Q: The target is the Bacillales proteasome lid subunit RPN8/RPN11, a JAMM-motif protein, or possibly one domain of it: MGDAGRHNPLTGALDLTFDQHVFKTMIQHCLESRPLEACGLLSGKNDQGATTIFPMINILQKPDRFEMDPKQIREVLQHIKSKSNKLVGIYHSHPTAPPYPSKIDVAYANYPEVVYIIVSLMKPVPEVRCFRIVNHRIIPIQHRVM

The starting binder is an antibody Fv: VH: QVQLQESGPGLVKPSETLSLTCTVSGFSRYGLVIHWVRQAPGKGLEWLGVINYNGDTWYNTPFTSRLTISVDTSKNQFSLKLSSVTAADTAVYYCARQFNQAFLHWGQGTLVTVSS VL: EIVLTQSPDFQSVTPKEKVTITCRASQSVISQLHWYQQKPDQSPKLLIKHRSILASGIPSRFSGSGSGTDFTLTINSLEAEDAATYYCQQTHQSPTTFGQGTKLEIK

Predicted structure:
Amino acid sequence: MGDAGRHNPLTGALDLTFDQHVFKTMIQHCLESRPLEACGLLSGKNDQGATTIFPMINILQKPDRFEMDPKQIREVLQHIKSKSNKLVGIYHSHPTAPPYPSKIDVAYANYPEVVYIIVSLMKPVPEVRCFRIVNHRIIPIQHRVM
Amino acid sequence: QVQLQESGPGLVKPSETLSLTCTVSGFSRYGLVIHWVRQAPGKGLEWLGVINYNGDTWYNTPFTSRLTISVDTSKNQFSLKLSSVTAADTAVYYCARQFNQAFLHWGQGTLVTVSS
Amino acid sequence: EIVLTQSPDFQSVTPKEKVTITCRASQSVISQLHWYQQKPDQSPKLLIKHRSILASGIPSRFSGSGSGTDFTLTINSLEAEDAATYYCQQTHQSPTTFGQGTKLEIK
């Protein structure tokens, strides 16, 4: 059973790769929802690649908050599992704020293994930043679009 | 307060090009996703294609060789061109704005008749 | 592409009655199934998005249910103004597709 590996989570690159069509669809969904926050789920074969996107309904219909329908979440997660895929990311938009998690975003982040994607529409060109949120700590994740 | 309005000629001769414009008001063009849908008289709804604010397009397979959808960013207008028309292309043509994946706002529709 | 088959094609209905219209998808659309109402000489109007979420301004007598491949639109107490053609639409997979329509007429 050797040592489980000692690694410093603050060293080395942490990455998320988006399929181009997934990234474009995510941006389009966020823009079309203005001035309201948009949200959704991303899946893939492993935790480093977002190859499928599930745009979700923000049931709050608010410009500064989001909540997804729990029934819809369960159905999407069941679908992801049925395809032998993993939940890789959770995205939402900030129509008028920078691409950084708010205090509310941190408080409601319940999936430390998932990448949280913030799409800021504050500037004319959307800005995307990615994070893991572990024990209320924000860990930046680099991303690429393939 | 989003409003869409289709315009264009109501009569087109066979083999010519059908050309329509969708004018959008009440929303910033940066978030617009515009679909074109047609409905032959007495028939159901048929999706033609979609365009986003960047001008990226996706067309329904039967139309890929004949259909061009475009945007004129200076006029906030979206255009549809369908070449080599026949009587089978006679329909009411709609533009519709996507919101939450559904088509929330629709224009009034414009009837295009293809006849000699 | 995903084919949506509605049932029935046509129904003559009595006011105040409950009406059900079904939409069956050739493969799962999860919950990305929407319903539209179209009155004669009018544009389609969004009734229900994402299976069961009423669009703004739609009366509560309309409801939607189902999942995966089988979906239902219900009108719980039909009113005369509900005479129209109803279409389902899926947006799970491109190309988006519509059902063939269900026409309701009032007796």
């Amino acid at each position: 059973m050797g040592d489980a590996g000692r690694h410093n989570p603050l060293t080395g690159a942490l990455d998320l790769t988006f399929d181009q069509h997934v990234f474009k669809t995510m941006i389009q969904h966020c823009l079309e929802s203005r001035p309201l926050e948009a949200c959704g789920l991303l899946s893939g074969k492993n935790d480093q690649g977002a190859t499928t996107i599930f745009p979700m309904i923000n049931i709050l219909q608010k410009p500064d908050r989001f909540e997804m329908d729990p029934k819809q979440i369960r159905e999407v997660l069941q679908h992801i599992k049925s395809k032998s895929n993993k939940l890789v990311g959770i995205y939402h938009s900030h129509p008028t704020a920078p691409p950084y998690p708010s205090k509310i975003d941190v408080a409601y982040a319940n999936y430390p293994e998932v990448v949280y994607i913030i799409v800021s529409l504050m500037k004319p060109v959307p800005e995307v930043r990615c994070f893991r949120i572990v024990n209320h700590r924000i860990i930046p994740i680099q991303h690429r679009v393939m | 307060q989003v409003q869409l309005q289709e315009s264009g000629p109501g009569l087109v001769k066979p083999s010519e090009t059908l050309s329509l414009t969708c004018t959008v008001s009440g929303f910033s063009r940066y978030g617009l996703v515009i679909h074109w849908v047609r409905q032959a008289p007495g028939k159901g709804l048929e999706w033609l294609g979609v365009i986003n604010y960047n001008g990226d397009t996706w067309y329904n397979t039967p139309f890929t060789s004949r259909l061009t959808i475009s945007v004129d960013t200076s006029k906030n207008q979206f255009s549809l061109k369908l070449s080599s028309v026949t009587a089978a292309d006679t329909a009411v043509y709609y533009c519709a704005r996507q919101f939450n994946q559904a088509f929330l706002h629709w224009g009034q529709g414009t009837l295009v008749t293809v006849s000699s | 592409e995903i084919v949506l088959t509605q049932s029935p094609d046509f129904q003559s209905v009595t006011p105040k009655e409950k009406v059900t219209i079904t939409c069956r998808a050739s493969q799962s659309v999860i919950s990305q199934l929407h319903w539209y109402q179209q009155k004669p000489d009018q544009s389609p109007k969004l009734l229900i998005k994402h299976r069961s979420i009423l669009a703004s301004g739609i009366p509560s007598r309309f409801s939607g249910s189902g999942s995966g491949t089988d979906f239902t639109l219900t009108i719980n107490s039909l009113e005369a103004e509900d005479a129209a053609t109803y279409y389902c639409q899926q947006t799970h997979q491109s190309p988006t597709t519509f059902g063939q329509g269900t026409k309701l007429e009032i007796k």

Where do they meet?

A: Target helices supply Gln28, Glu32, Glu75, Val76 and His79, a strand supplies Phe54 and Pro55, and a loop adds Ile57. The binder's heavy chain (HC) covers Gln28 and Glu32, its light chain (LC) covers Phe54 and the Glu75 helix, and both reach Ile57. Numbering is sequential along each chain and follows no antibody scheme. All structures and outcomes here are computed predictions, and real binding may differ.

Q: The first round is LC Gln32→Tyr, in CDR-L1, where glutamine only grazes target Pro55. What does it do to the strength of the complex?

A: It is predicted to strengthen it greatly, and this becomes the parent sequence. Tyrosine hydrogen-bonds to the backbone of target Pro55, while HC Gln98 stops packing against target Glu32. A rigid aromatic ring with a polar tip probably suits this strand.

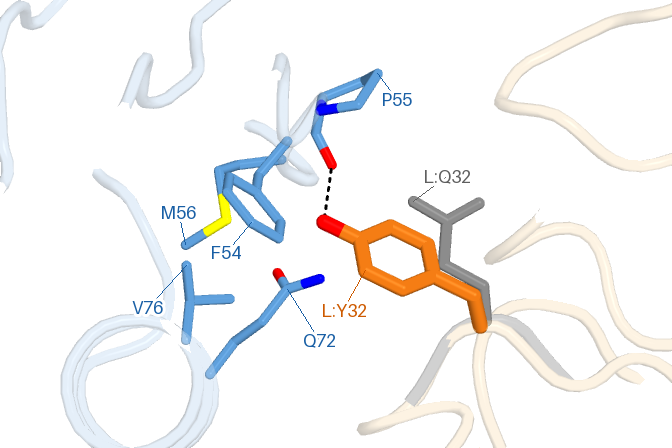
LC Gln32→Tyr is shown near target Phe54 and Pro55, with the old side chain gray, the new one orange and target residues blue. Each close-up shows one of several predicted models, with close polar atoms joined by dashes; the text follows the consensus of the predictions, so the two can differ.

Q: In CDR-H2, HC Asn52 rests against target Gln28. Is HC Asn52→Thr favourable or unfavourable for binding?

A: Neither; it looks neutral in the prediction, so the parent sequence keeps asparagine. Threonine also rests on target Gln28, apparently doing the same job.

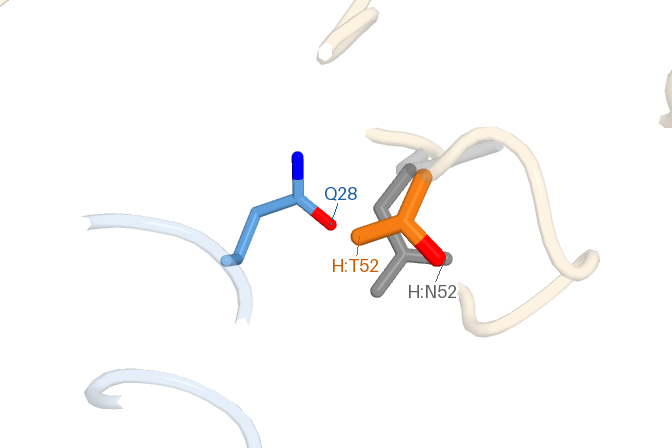
HC Asn52→Thr is shown beside target Gln28.

Q: LC Tyr32→Ile replaces the side chain bonded to the backbone of target Pro55. Will the binder engage more strongly?

A: No, less strongly, as modelled, and tyrosine stays. Isoleucine finds no lasting contact, and HC Asp56 no longer packs against target Lys24. The shorter, branched side chain probably cannot span the gap.

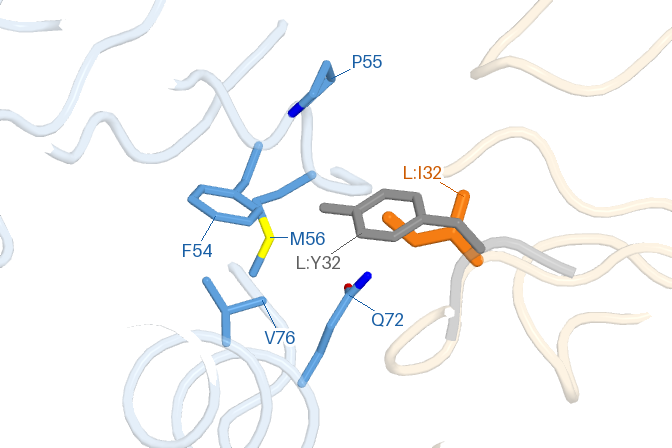
LC Tyr32→Ile is shown with target Phe54, Pro55 and Met56.

Q: In CDR-H3, HC Arg97 now just brushes target Glu32. Would you expect HC Arg97→His to loosen the binder's hold?

A: Yes, the predicted hold loosens, so arginine is kept. Histidine makes no consistent target contact. Arginine's length and positive charge may matter near the acidic Glu32, even with little direct contact.

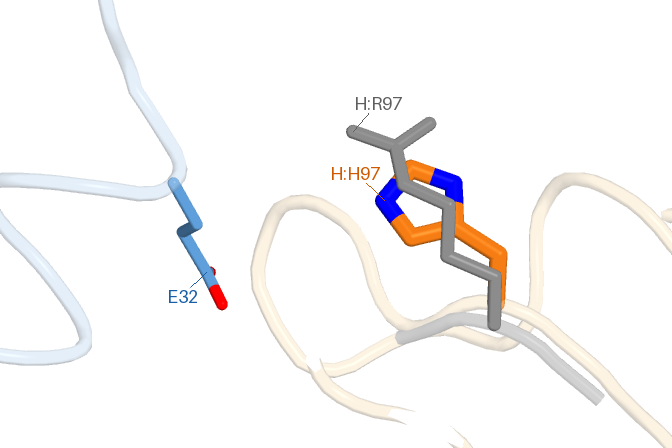
HC Arg97→His is shown near target Glu32.

Q: Back at the tyrosine bonded to target Pro55, does LC Tyr32→Leu damage binding?

A: It does; predicted binding suffers badly, and the change is dropped. The binder cannot be placed reliably on the target, so there are no contacts to interpret. Losing the ring and its hydroxyl is a plausible cause.

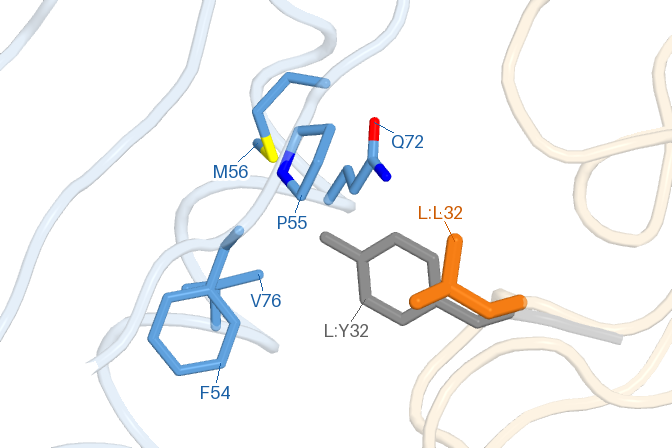
LC Tyr32→Leu is shown with target Phe54, Pro55 and Val76.

Q: In CDR-L2, LC Ile53 lies against target Ile57. What does LC Ile53→Met do to the strength of the complex?

A: Nothing notable is predicted, and isoleucine remains. Methionine meets the same target residue, suggesting that either hydrophobic side chain serves.

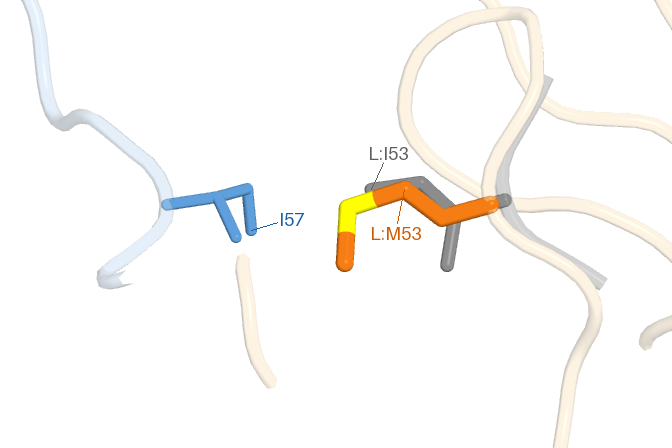
LC Ile53→Met is shown beside target Ile57.

Q: HC Gln101, in CDR-H3, sits against target Pro55. Is HC Gln101→Ala favourable or unfavourable?

A: Strongly unfavourable in the prediction, so glutamine stays. Alanine loses target Pro55 and only skims target Glu32. Trimming the side chain to a methyl group probably leaves a gap beside the strand.

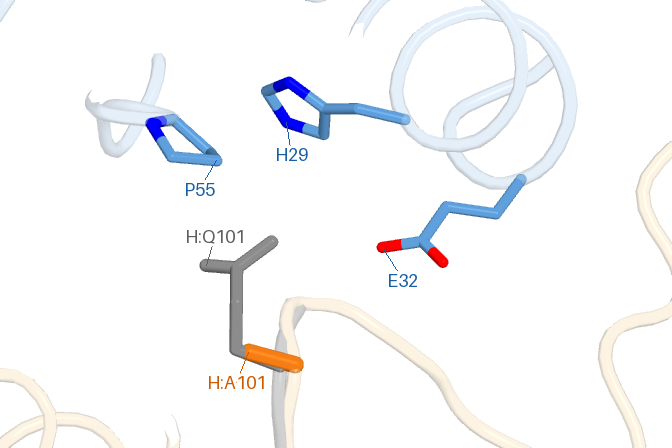
HC Gln101→Ala is shown with target His29, Glu32 and Pro55.

Q: In the same loop, HC Gln98 hydrogen-bonds to target Glu32. Will HC Gln98→Lys let the binder engage more strongly?

A: Yes, stronger engagement is predicted, and lysine joins the parent sequence. It packs against target Glu32; the opposite charges may help, though no salt bridge appears between them. HC Tyr30 gains target Pro124, and HC Val33 trades target Gln28 for Leu31 and Glu32. Meanwhile, HC Asp56 loses its packing and salt bridge with target Lys24.

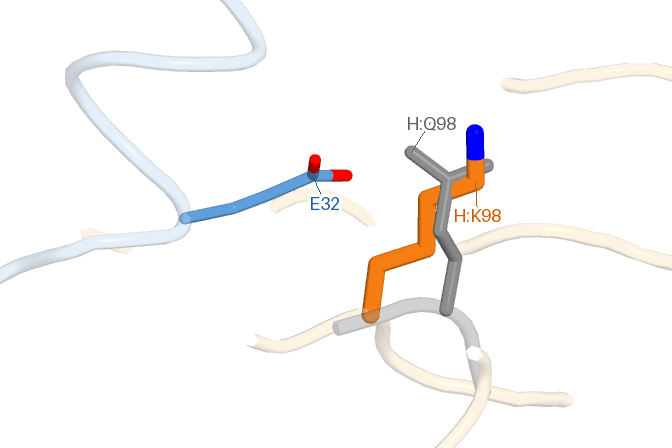
HC Gln98→Lys is shown beside target Glu32.

Q: In this parent sequence, HC Asn52 lightly touches target Leu31. Would you expect HC Asn52→Thr to loosen the hold here?

A: No, it tightens the modelled hold and is carried forward. Threonine settles against target Leu31, HC Val33 regains target Gln28, and HC Asp56 recovers its packing and salt bridge with target Lys24. Threonine's methyl group likely suits the leucine. Since this change looks neutral without HC Lys98, its value seems to depend on the surrounding interface.

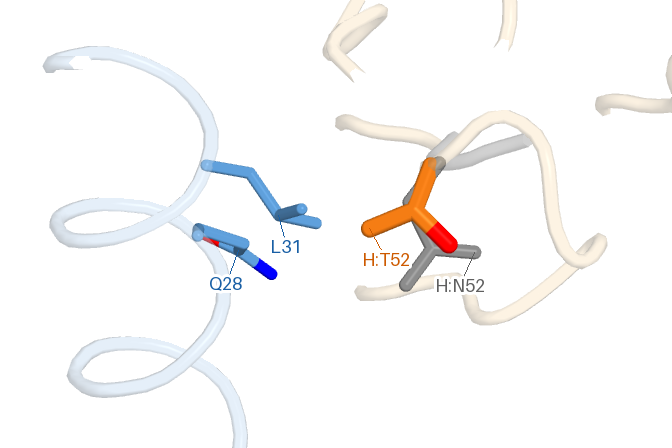
HC Asn52→Thr is shown with target Gln28 and Leu31.

Q: LC Ile53 now has only marginal contact with target Ile57. Does LC Ile53→Leu damage binding?

A: It doesn't; computed binding is stable, and the parent sequence stands. Leucine's contact with target Ile57 is just as faint, so the exact branching probably matters little.

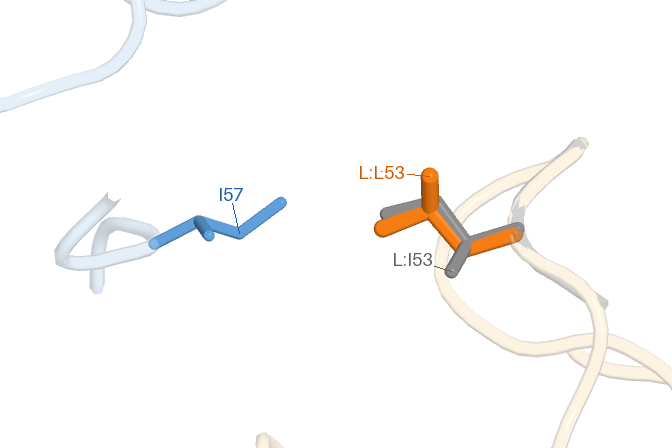
LC Ile53→Leu is shown near target Ile57.

Q: LC Tyr32 now lies against target Phe54 and Pro55, still bonded to the proline's backbone. What does LC Tyr32→Arg do to the complex?

A: It is predicted to weaken it sharply, so tyrosine is retained. Arginine keeps both the packing and the hydrogen bond, so the local contacts don't explain the result. Farther off, HC Val33 loses target Gln28, and HC Asp56 loses its packing and salt bridge with target Lys24. A flexible, charged replacement for the ring may unsettle how the whole binder sits.

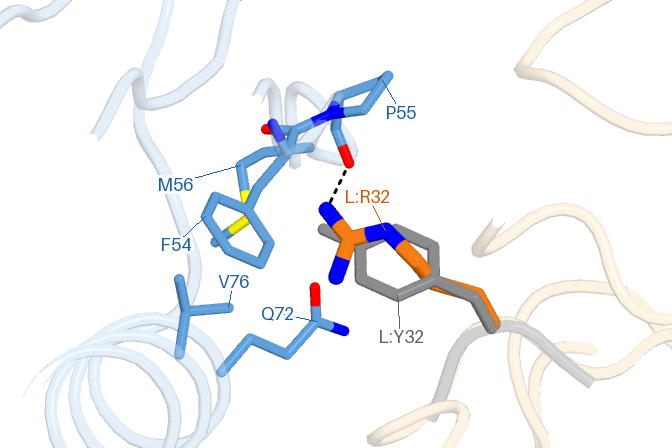
LC Tyr32→Arg is shown with target Phe54, Pro55 and Gln72.

Q: In CDR-H1, HC Gly31 hardly reaches target Leu31 and Arg34. Is HC Gly31→Phe favourable or unfavourable?

A: Neither, by the prediction, and glycine stays. The ring packs against target Leu31, Arg34 and Leu121, but perhaps that gain is offset by losing glycine's backbone freedom.

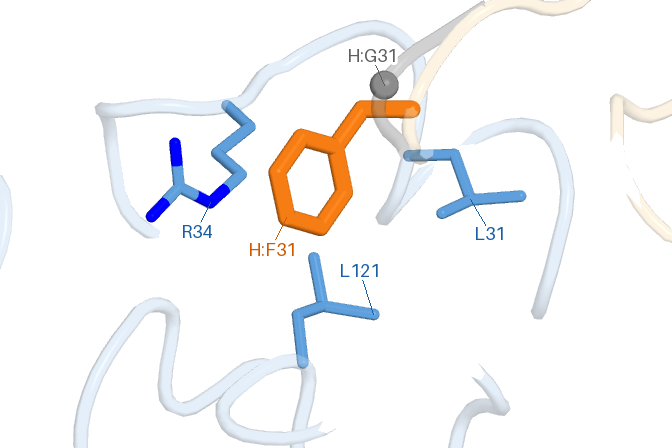
HC Gly31→Phe is shown with target Leu31, Arg34 and Leu121.

Q: HC Tyr53, in CDR-H2, has no persistent target contact. Will HC Tyr53→Asn let the binder engage more strongly?

A: No, weaker engagement is expected, and the change is set aside. Asparagine finds no stable partner either, while HC Val33 parts from target Gln28 and HC Asp56 from target Lys24, salt bridge included. The tyrosine may work indirectly by supporting its loop.

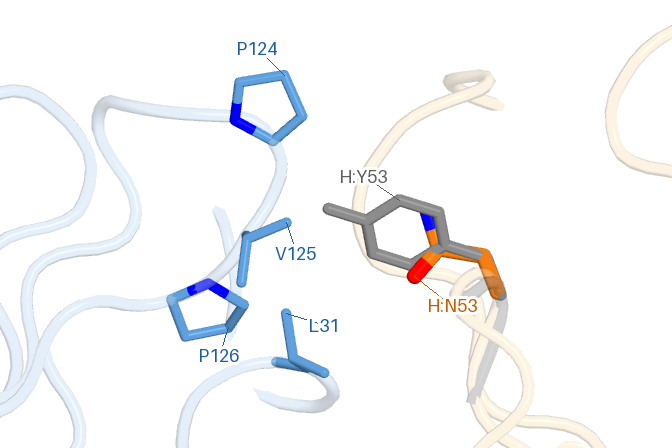
HC Tyr53→Asn is shown with target Leu31, Pro124, Val125 and Pro126.

Q: HC Tyr30, in CDR-H1, leans on target Pro124. Would you expect HC Tyr30→Phe to loosen the hold?

A: No, the predicted hold is about the same, and tyrosine remains. Phenylalanine leaves target Pro124 and merely brushes target Arg34, suggesting that neither the hydroxyl nor the proline contact is essential.

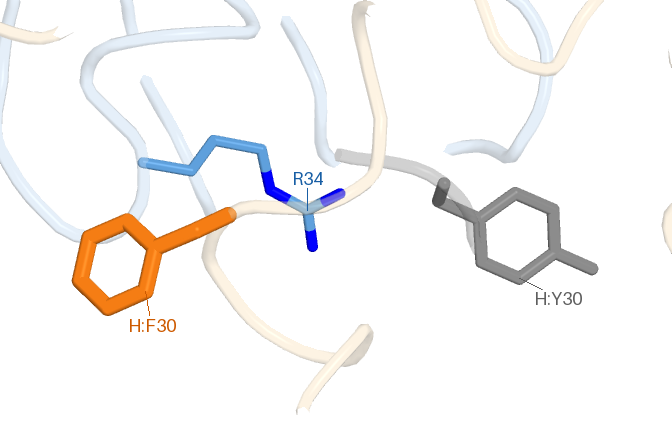
HC Tyr30→Phe is shown near target Arg34, with the old binder laid onto the new pose.

Q: HC Trp58, in CDR-H2, covers target Gln20, His21 and Lys24. Does HC Trp58→Asp damage binding?

A: It doesn't; modelled binding holds steady, and the parent sequence is unchanged. Aspartate only grazes target Gln28, and HC Tyr30 loses target Pro124. However, HC Leu32 gains packing against target Leu31 and Arg34, which may compensate.

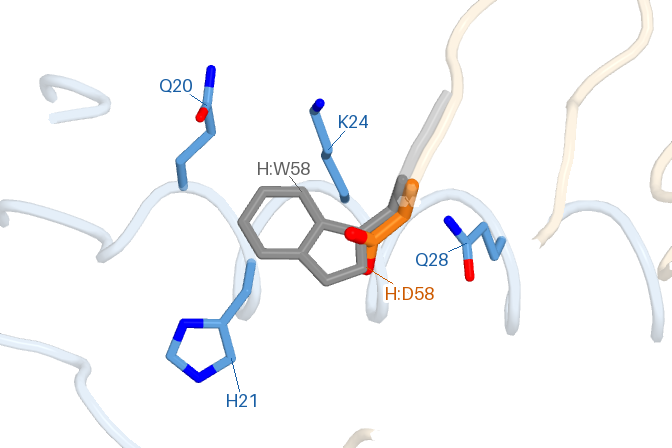
HC Trp58→Asp is shown with target Gln20, His21, Lys24 and Gln28.

Q: Which design ranks best overall?

A: The one carrying LC Gln32→Tyr + HC Gln98→Lys + HC Asn52→Thr. It is predicted to bind far better than the start, with a confidently modelled interface.

Its sequence is: VH: QVQLQESGPGLVKPSETLSLTCTVSGFSRYGLVIHWVRQAPGKGLEWLGVITYNGDTWYNTPFTSRLTISVDTSKNQFSLKLSSVTAADTAVYYCARKFNQAFLHWGQGTLVTVSS VL: EIVLTQSPDFQSVTPKEKVTITCRASQSVISYLHWYQQKPDQSPKLLIKHRSILASGIPSRFSGSGSGTDFTLTINSLEAEDAATYYCQQTHQSPTTFGQGTKLEIK

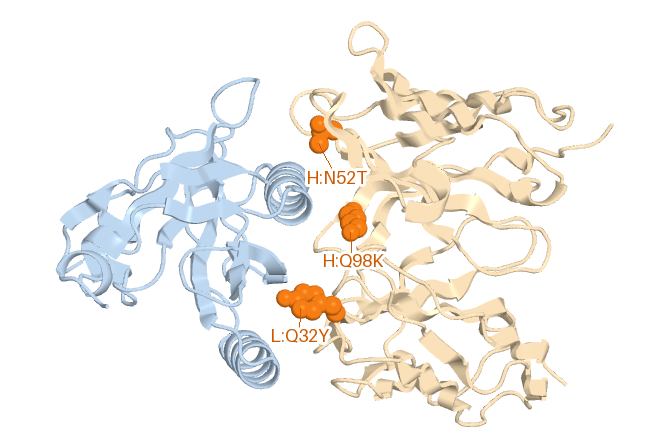
The whole complex is shown with the target pale blue, the binder pale orange and the side chains that differ from the start as orange spheres.

Q: What does this target want from a binder?

A: At the target's Phe54 and Pro55 strand, the predictions favor the aromatic ring and hydroxyl of LC Tyr32, together with the reach of HC Gln101. Near target Glu32 they favor long, positive side chains, HC Arg97 and HC Lys98. With that lysine present, they prefer the small, branched HC Thr52 against target Leu31.

They disfavor isoleucine, leucine or arginine at LC position 32, alanine at HC 101 and histidine at HC 97. Asparagine at HC 53 also fares worse, although the tyrosine there has no steady partner on the target. LC 53 and HC 30, 31 and 58 tolerate the changes tried without gaining from them, so the predictions reward a close fit at the strand and around target Leu31 and Glu32 more than added contact alone.